# Supplementary note: residue changes at the interface of a three-helix minibinder and a *Pseudomonas* DUF2383 domain-containing protein

## Sequences and the target site

The target was a DUF2383 domain-containing protein from *Pseudomonas*; the sequence used may be one domain of it: MPTLDKTIAHLTRLQAICVEGRRTCRLLASGAQDALLRDFLGERERDYSALIVCLQIQITTYGGRATWHVSLAGLWQRCWYELTSLFAPTNDRTRLEVALRLETRSRRGFESLLAQELSPEFHQQLDGYHQRTIAAVKQLQSALEQWPHLDTLKREHHPDSEQIDSERHPHKWGQGT

The binder was a 65-residue minibinder with three helices, and its starting sequence was: SEEEIADFILDGTRGIKRLARRDPDLAREAANDFADEMDDAIDAVFNGDDLDAILAFARRRRRRR

Co-folded model of the target and the binder:
Amino acid sequence: MPTLDKTIAHLTRLQAICVEGRRTCRLLASGAQDALLRDFLGERERDYSALIVCLQIQITTYGGRATWHVSLAGLWQRCWYELTSLFAPTNDRTRLEVALRLETRSRRGFESLLAQELSPEFHQQLDGYHQRTIAAVKQLQSALEQWPHLDTLKREHHPDSEQIDSERHPHKWGQGT
Amino acid sequence: SEEEIADFILDGTRGIKRLARRDPDLAREAANDFADEMDDAIDAVFNGDDLDAILAFARRRRRRR
Repeated sequence: MPTLDKTIAHLTRLQAICVEGRRTCRLLASGAQDALLRDFLGERERDYSALIVCLQIQITTYGGRATWHVSLAGLWQRCWYELTSLFAPTNDRTRLEVALRLETRSRRGFESLLAQELSPEFHQQLDGYHQRTIAAVKQLQSALEQWPHLDTLKREHHPDSEQIDSERHPHKWGQGT
Repeated sequence: SEEEIADFILDGTRGIKRLARRDPDLAREAANDFADEMDDAIDAVFNGDDLDAILAFARRRRRRR
């Protein structure tokens, strides 16, 4: 595949992931029981919203040529959307699992796109979003690993975990930024 | 072919939805497995690998179900 066509394909693939990501974050946040999880999902939704726009600008700049590879990825995204009803989650653990899958797919998309030859300005713009996605994956993995403990604390009504996320340095789920 | 890949995706999705009527927990596990297979297949597609070989591999994994 020619280098320019490959770059357009990766841009379009990442944009498709972001469209589904925005929708998924909205859905999960609307049901999220934990306020820190809602805030996290809201931040991720805003990133996906901004990415959709900046990726569209780049796709348009490159002439917007789509390939059948993009059509295949689009079909899978639509099918995955139909399957998300199986994860009509009634609890935050399931919401974390769905979010982790989304963010892991996003991370793969960033890695593939950033391997392409991009303008320095666009590369720098993507780097910021990419690092936030890497952090999101780590935060979700940590939260799931600790879930039995976190679930116990929530049943004992420990709302302080909601405020830890807003203070500063992120090391665990419940600490923002 | 592209049509065969599309049929694989559609058939897998329908199969999981049918399973969900009997056993929702197993269907969720199957959906996660399918998503992992599709993530790998899509990465291979964008790296230029042979799609027919990828589909043959995925079909062998699924026939055990």

Structures and binding effects alike were computed, not measured; they are plausible, but they remain predictions.

The site lay mostly on target helices and had two characters. One was a greasy strip made of the target's W68, L72, L75, W76, C79, L83 and F87. The other was a basic patch formed by the target's R13, R101, R105 and R108. In the starting model, binder helix 1 ran along the strip through I5, I9, T13 and I16, with E2 against the target's W68 at one end and K17 paired with the target's E82 at the other. Binder helix 2 covered both surfaces. Its F34, A35 and M38 met the target's W76, its D36, D39, D40 and D43 faced the arginines, and its F46 sat among the target's A9, H10, R13 and H69. Binder helix 3 contributed one contact, L51 on the target's W68.

Each design below was compared with the incumbent, the best design up to that point, which at the outset was the starting sequence.

## Helix 2, from the arginines to the W68 and H69 patch

The first design carried D40Q and F46Y. It was about as likely to bind as the incumbent, by the model, so the starting sequence stayed in place. In the incumbent, the binder's D40 formed a salt bridge with the target's R108; Q40 has no charge and only brushed that arginine. Y46 kept all four of F46's neighbors, the target's A9, H10, R13 and H69. The binder's N32 also gained a hydrogen bond to the target's R101. The even result may reflect the aromatic ring that tyrosine shares with phenylalanine, although the two changes were not separated.

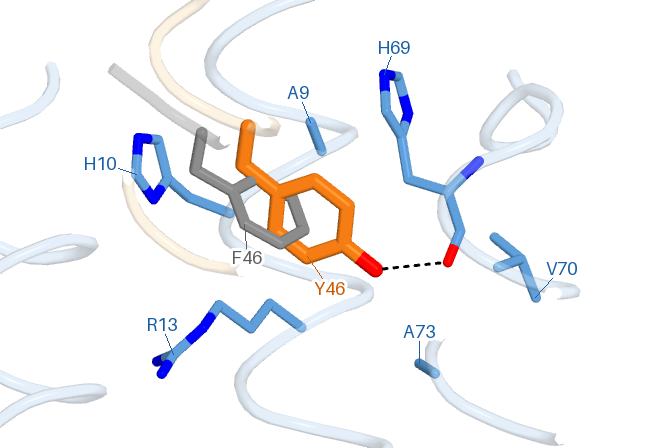
Close-up of F46Y, with the old side chain in gray, the new one in orange and the target's A9, H10, R13, H69, V70 and A73 in blue. These views use one predicted model apiece and draw its polar contacts as dashes; the text goes by what most predictions agree on, which may be fewer bonds.

The next design combined D43P with V45I, and the model rated it about as likely to bind as the incumbent, which was kept. D43 had made salt bridges with the target's R13 and R108, whereas P43 could only rest against R13. V45 had lain on the target's W68 and H69; I45 made just a light contact with L72. Elsewhere, the binder's D40 lost its salt bridge with the target's R108, and F46 lost touch with H10. Several contacts weakened without a matching fall in predicted binding, and the contacts do not explain why.

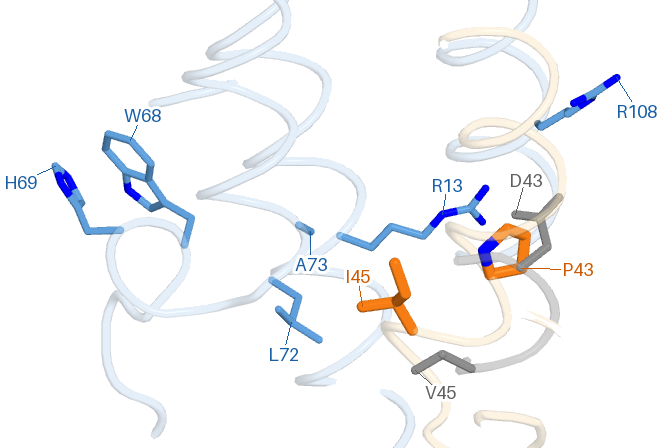
Close-up of V45I and D43P, with the target's R13, W68, H69, L72, A73 and R108 in blue.

A31M was then tried alone. Predicted binding was essentially unchanged, and the incumbent stayed. A31 had touched only the target's F87, while the longer M31 reached W80, L83 and F87. The binder's A20 and A27 also came against F87, and K17 lay against E82. In exchange, F46 lost the target's H10 and L51 lost W68. The added greasy contact may have been offset by those losses at the other end of the interface.

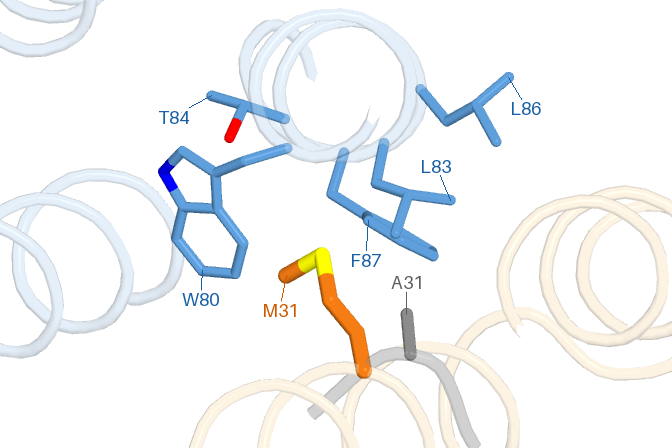
Close-up of A31M, with the target's W80, L83, T84, L86 and F87 in blue.

## The W68 end of helix 1 and the W76 face of helix 2

E2L and F34L were made together. The model judged this design less likely to bind, and the incumbent was retained. Both new leucines kept the old partners: L2 stayed on the target's W68 and L34 on W76. The differences were mostly elsewhere. The binder's I9 lost W76, D36 lost its salt bridge with R101, and D43 lost its salt bridge with R108, while A27 gained F87. Replacing an aromatic ring with leucine beside a tryptophan may have cost something, but E2L could equally have contributed.

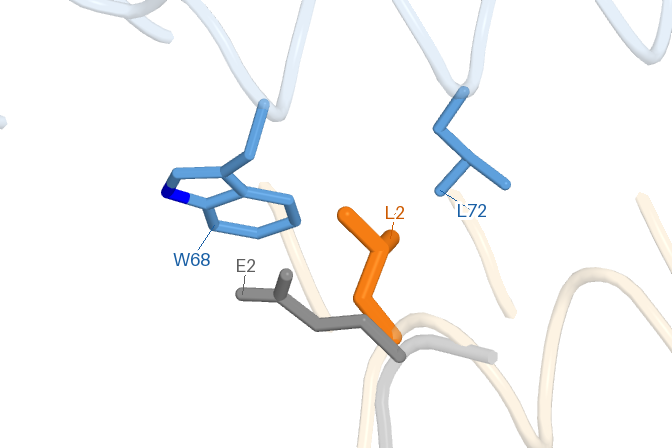
Close-up of E2L, with the target's W68 and L72 in blue.

Another design paired M38D with F46M. It was far less likely to bind, by the model, and did not replace the incumbent. M38 had lain on the target's W76, and F46 had filled the space among A9, H10, R13 and H69. With both altered, the modelled complex was too uncertain for either new side chain to be assigned contacts. A charged aspartate is poorly suited to a tryptophan surface, which may be part of the reason; how much F46M added cannot be told.

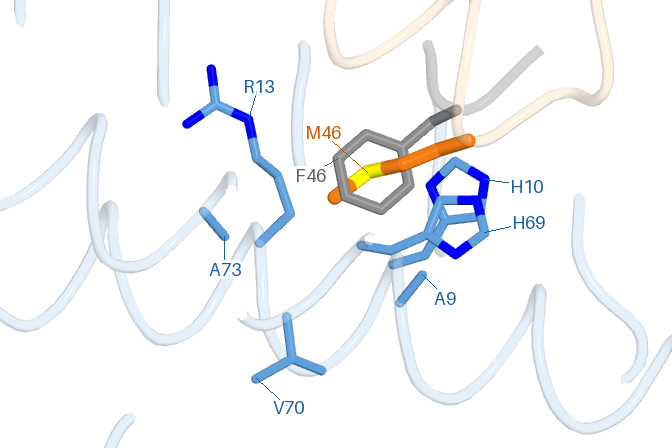
Close-up of F46M, with the target's A9, H10, R13, H69, V70 and A73 in blue.

V45L, a single change, left the design about as likely to bind as before, by the model, and the incumbent stood. L45 rested on the target's W68 and H69 exactly as V45 had, and the binder's I42 picked up a contact with A73. Valine and leucine are both greasy and differ modestly in size, which probably explains why the exchange made so little difference.

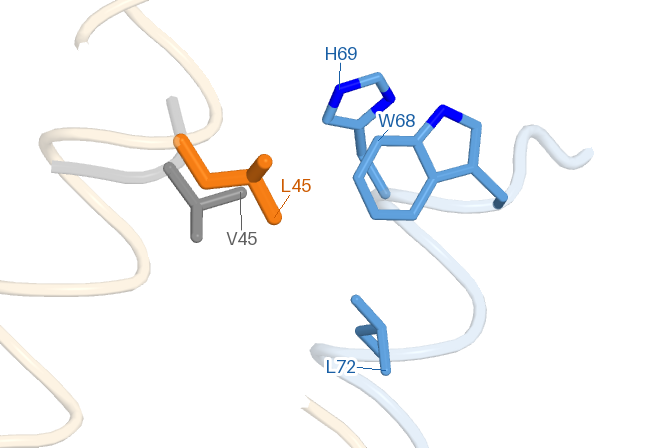
Close-up of V45L, with the target's W68, H69 and L72 in blue.

## Helix 2 beside the arginine cluster

D39S was also made alone. This design was more likely to bind, by the model, and became the incumbent. D39 had formed salt bridges with the target's R101, R105 and R108; S39 made only light contact with R13, R105 and R108. The binder's D33 took up a salt bridge with R101, A35 met R105, and R28 reached T94. Some packing was lost, with I42 leaving W76, V45 leaving H69 and F46 leaving R13. One possible reason is that D39 stood close to other acids, D36, D40 and D43, so that removing one negative charge eased their mutual repulsion.

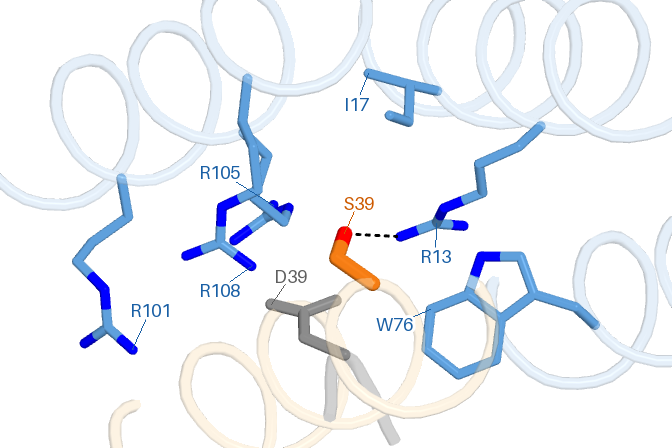
Close-up of D39S, with the target's R13, I17, W76, R101, R105 and R108 in blue.

On this S39 background, E29L was introduced. Predicted binding fell sharply, to far less likely than the incumbent's, so E29 was kept. E29 had only grazed the target's R101, and L29 made no lasting contact at all. Around it, the hydrogen bond from N32's backbone to R101 disappeared, as did D33's salt bridge with R101 and R28's contact with T94. New greasy contacts, from the binder's I16 and A20 to F87 and from I42 to W76, did not make up for this. Losing a negative charge near a basic patch may have mattered, though so large a drop is more than these contacts readily explain.

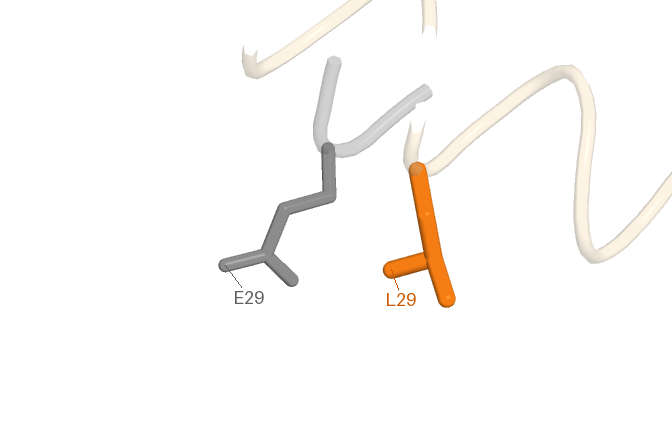
Close-up of E29L, where no target residue is close enough to be drawn.

## Helix 1 between W68 and E82

E2I and K17E came as a pair. The resulting design was far less likely to bind, by the model, and the incumbent held. I2 still lay against the target's W68, as E2 had. At the other end, K17 had formed a salt bridge with the target's E82, and E17 placed a second negative charge beside it. Repulsion between the two acids is a likely contributor, but E2I was present too and its share is unknown.

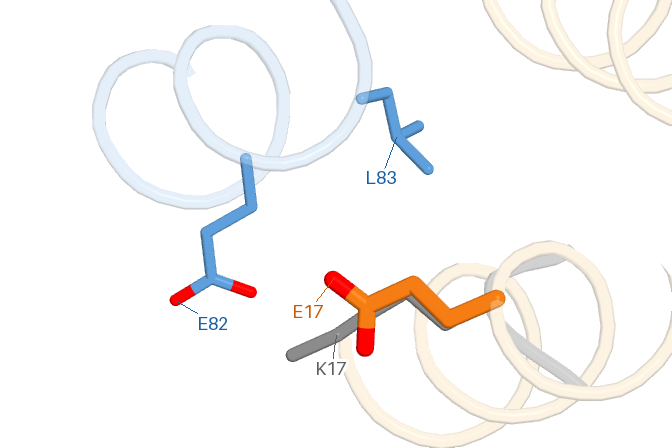
Close-up of K17E, with the target's E82 and L83 in blue.

E2K was next combined with I5L. By the model the design was less likely to bind, and the incumbent remained. K2 kept its place on the target's W68. I5 had touched both W68 and L72, but L5 held only L72. The binder's I42 gained L72, and N32 lost its backbone hydrogen bond to R101. The reduced cover over W68 may have hurt, though the two changes cannot be told apart.

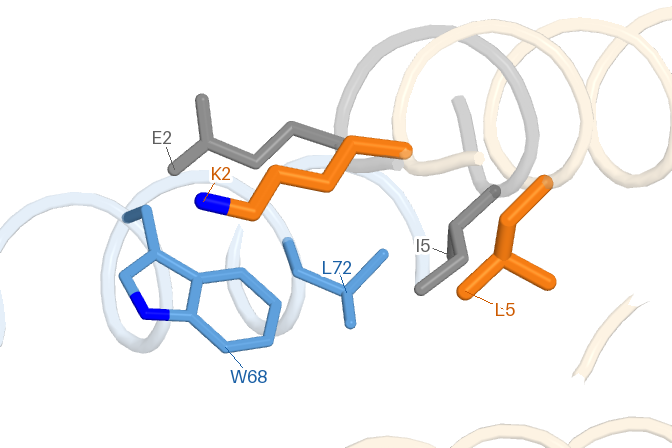
Close-up of E2K and I5L, with the target's W68 and L72 in blue.

## Helix 2 between F87 and W76

N32L and I42L were introduced together. The model found this design more likely to bind, and it became the new incumbent. N32 had lain on the target's R101 and bonded to it through its backbone. L32 kept that backbone hydrogen bond and spread over F87, E97, V98 and R101. I42 had been touching only R13, whereas L42 settled on L72, A73 and W76. The binder's S39 gained a backbone hydrogen bond to R13 and a contact with R105, and V45 regained H69; R28 lost T94 and A35 lost R105. Wider greasy contact is a reasonable explanation, but the gain belongs to the pair.

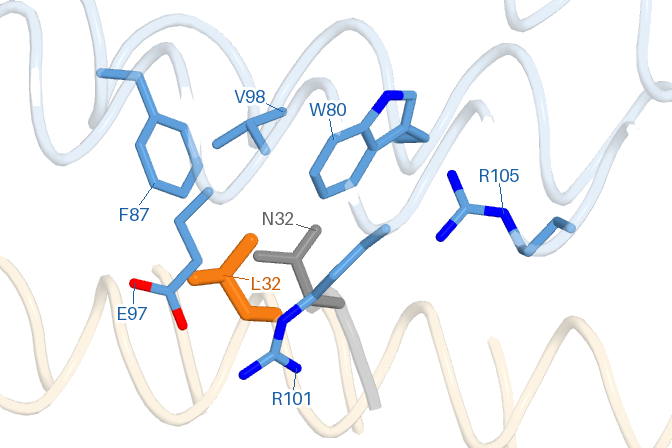
Close-up of N32L, with the target's W80, F87, E97, V98, R101 and R105 in blue.

## The middle of helix 1 and its neighbors

I16Y was tested by itself. It made the design far less likely to bind, by the model, and the incumbent was kept. Y16 still touched the target's L83, as I16 had, but contacts along the helices shifted. The binder's E2 lost W68, I9 lost W76, and R28 lost its hydrogen bond to the backbone of L86. A6 gained L75, K17 lay against E82, and F34 met C79. Tyrosine is bulkier than isoleucine and carries a polar group, so it may have fitted this greasy position badly.

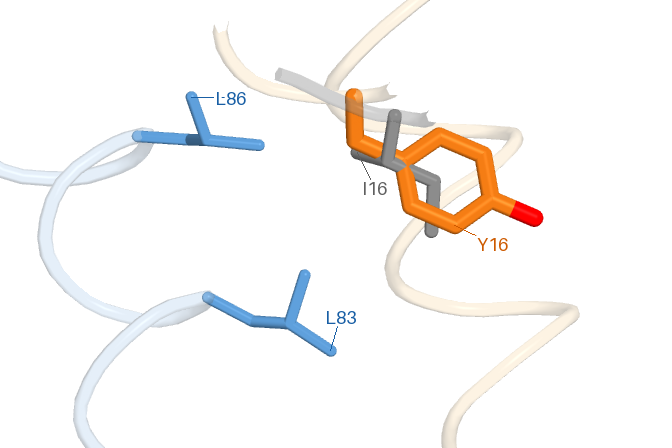
Close-up of I16Y, with the target's L83 and L86 in blue.

The following design joined E2R to M38L. It was less likely to bind, by the model, and the incumbent was not displaced. R2 remained on the target's W68 and L38 on W76, so both positions kept their partners. The binder's L42 gained R13, while F46 lost A73. These small shifts do not account for the result, and neither change can be singled out.

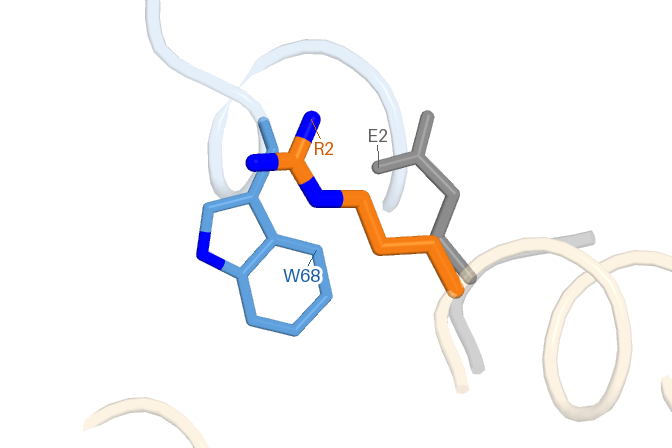
Close-up of E2R, with the target's W68 in blue.

S39E and D43Y were then made in one design, which the model considered less likely to bind; the incumbent carried on. S39 had hydrogen-bonded to the target's R13 and lain against R105. E39 formed salt bridges with R13 and R108 and still touched R105. D43 had a salt bridge with R13, and Y43 merely lay against it. The binder's D36 lost its salt bridge with R105, and L32 lost E97. An acid at position 39 may again have crowded its acidic neighbors, but the loss of D43's charge is an equally open explanation.

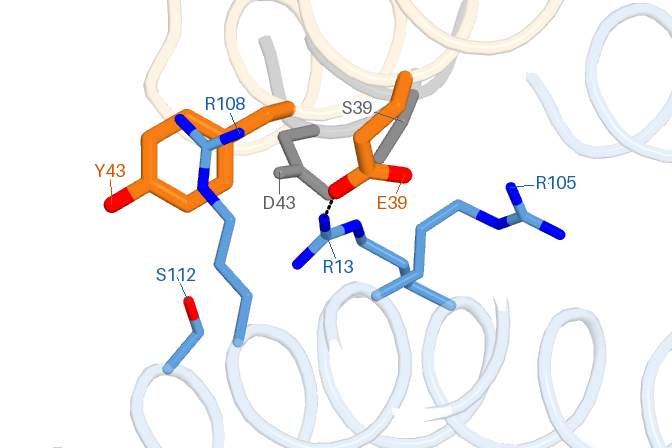
Close-up of S39E and D43Y, with the target's R13, R105, R108 and S112 in blue.

I9Y was a lone change on helix 1. The design became far less likely to bind, by the model, and I9 stayed in the incumbent. I9 had touched the target's L72, L75, W76 and C79; Y9 kept only L75. The binder's F34 and A35 both lost W76, and V45 lost H69. There were small gains: A6 on L75, F34 on L83, and a hydrogen bond from R28 to the backbone of P89. The larger, more polar tyrosine probably could not share the space that isoleucine had filled.

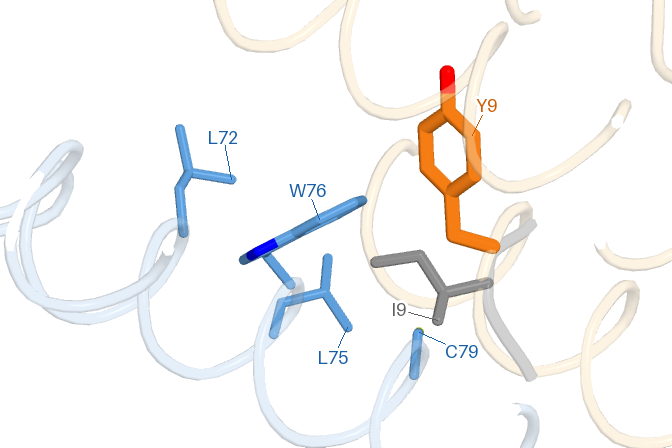
Close-up of I9Y, with the target's L72, L75, W76 and C79 in blue.

## Helix 3 and the F87 end of helix 2

L51P and I54V altered helix 3. Predicted binding was about the same as the incumbent's, which was retained. P51 kept L51's contact with the target's W68, and residue 54 had no lasting contact with the target before or after. With the one local contact preserved, an even result is unsurprising.

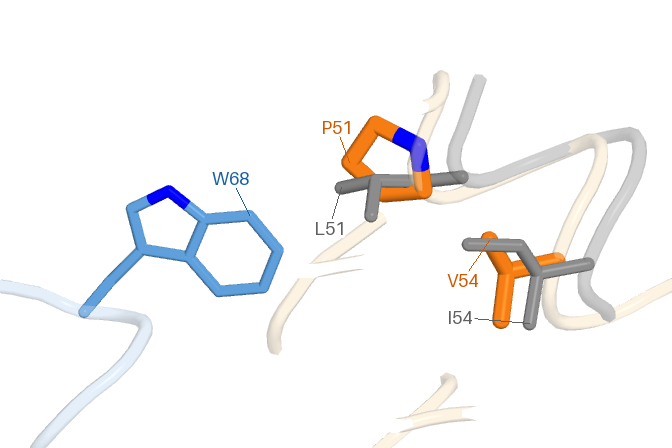
Close-up of L51P and I54V, with the target's W68 in blue.

K17A and R28Y were combined in another design. It was far less likely to bind, by the model, and the incumbent stayed. K17's salt bridge with the target's E82 was gone, leaving A17 with faint contact to L83 and L86. R28 had hydrogen-bonded to the backbone of L86 and lain on F87; Y28 covered F87, T94 and V98 without that bond. The binder's I16 and A20 gained F87, but L32 lost it and L51 lost W68. Losing two positively charged side chains, each with a polar partner, may explain the drop, in proportions that cannot be assigned.

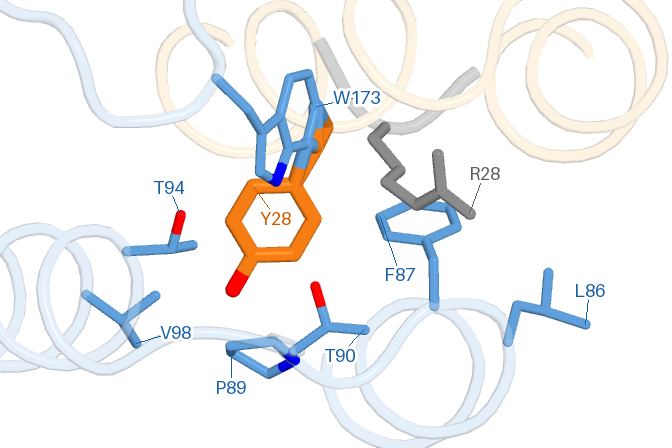
Close-up of R28Y, with the target's L86, F87, P89, T90, T94, V98 and W173 in blue.

L26R and A58L changed residues on helices 2 and 3. The design was more likely to bind, by the model, and took over as the incumbent. Neither position had a lasting contact with the target, before or after. The contacts therefore give no reason for the gain, and the two changes were not separated.

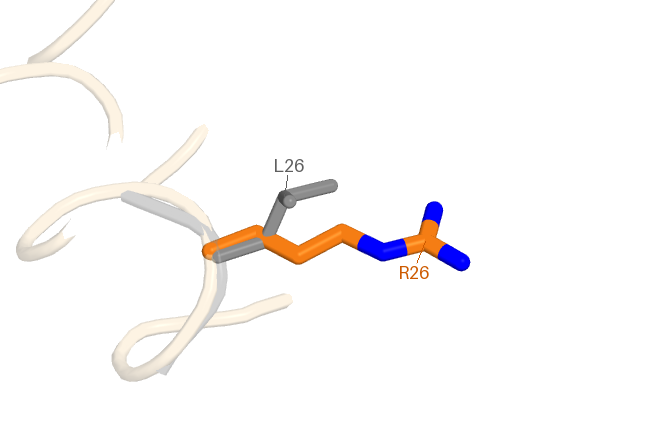
Close-up of L26R, where no target residue is close enough to be drawn.

## The final design

The last incumbent was the best design overall, carrying L26R, N32L, D39S, I42L and A58L, and the model rated it far more likely to bind than the starting sequence: SEEEIADFILDGTRGIKRLARRDPDRAREAALDFADEMSDALDAVFNGDDLDAILAFLRRRRRRR

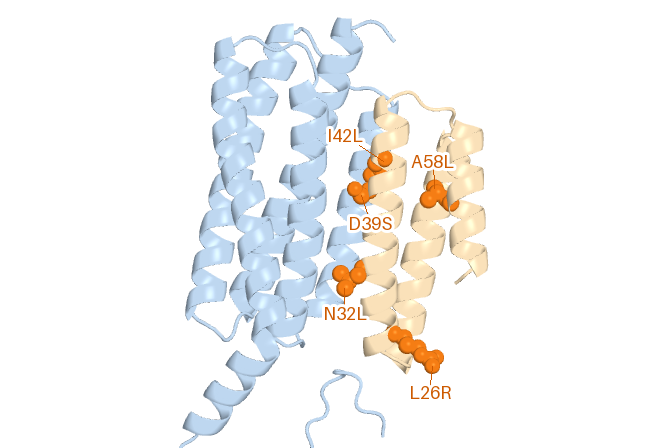
The whole final complex, with the target in pale blue, the binder in pale orange and the side chains that differ from the start shown as orange spheres.

## What this target wants from a binder

The predictions favored a greasy helix 1 laid along the target's W68-to-L83 strip. Isoleucine suited positions 9 and 16, and tyrosine alone at either one sharply lowered predicted binding. On helix 2, leucines at 32 and 42 were favored as a pair, reaching the target's F87 and V98 on one side and L72, A73 and W76 on the other. F34 and M38 are best kept on W76, though every change tried there came with another. Position 45 accepted valine or leucine equally well, and position 31 accepted alanine or methionine.

Toward the target's arginines, the predictions favored some acids but not the greatest possible number. Serine was better than aspartate at 39, and restoring an acid there, together with D43Y, was unfavorable. D40 and D43 each gave way once without a predicted loss, in company with another change, so no single salt bridge there looked indispensable. E29 is worth keeping despite its slight contact, since E29L alone was strongly unfavorable.

K17 is best left as a positive partner for the target's E82, and R28 as a partner for the backbone of L86. Designs that lost K17 fared much worse, although each held a second change. E2 also looks worth keeping: leucine, isoleucine, lysine and arginine all appeared in less favored designs, but never alone. At position 46 an aromatic side chain is the safer choice, with the same doubt. Finally, the L26R and A58L pair shows that residues away from the target can matter to the prediction even when the contacts offer no reason.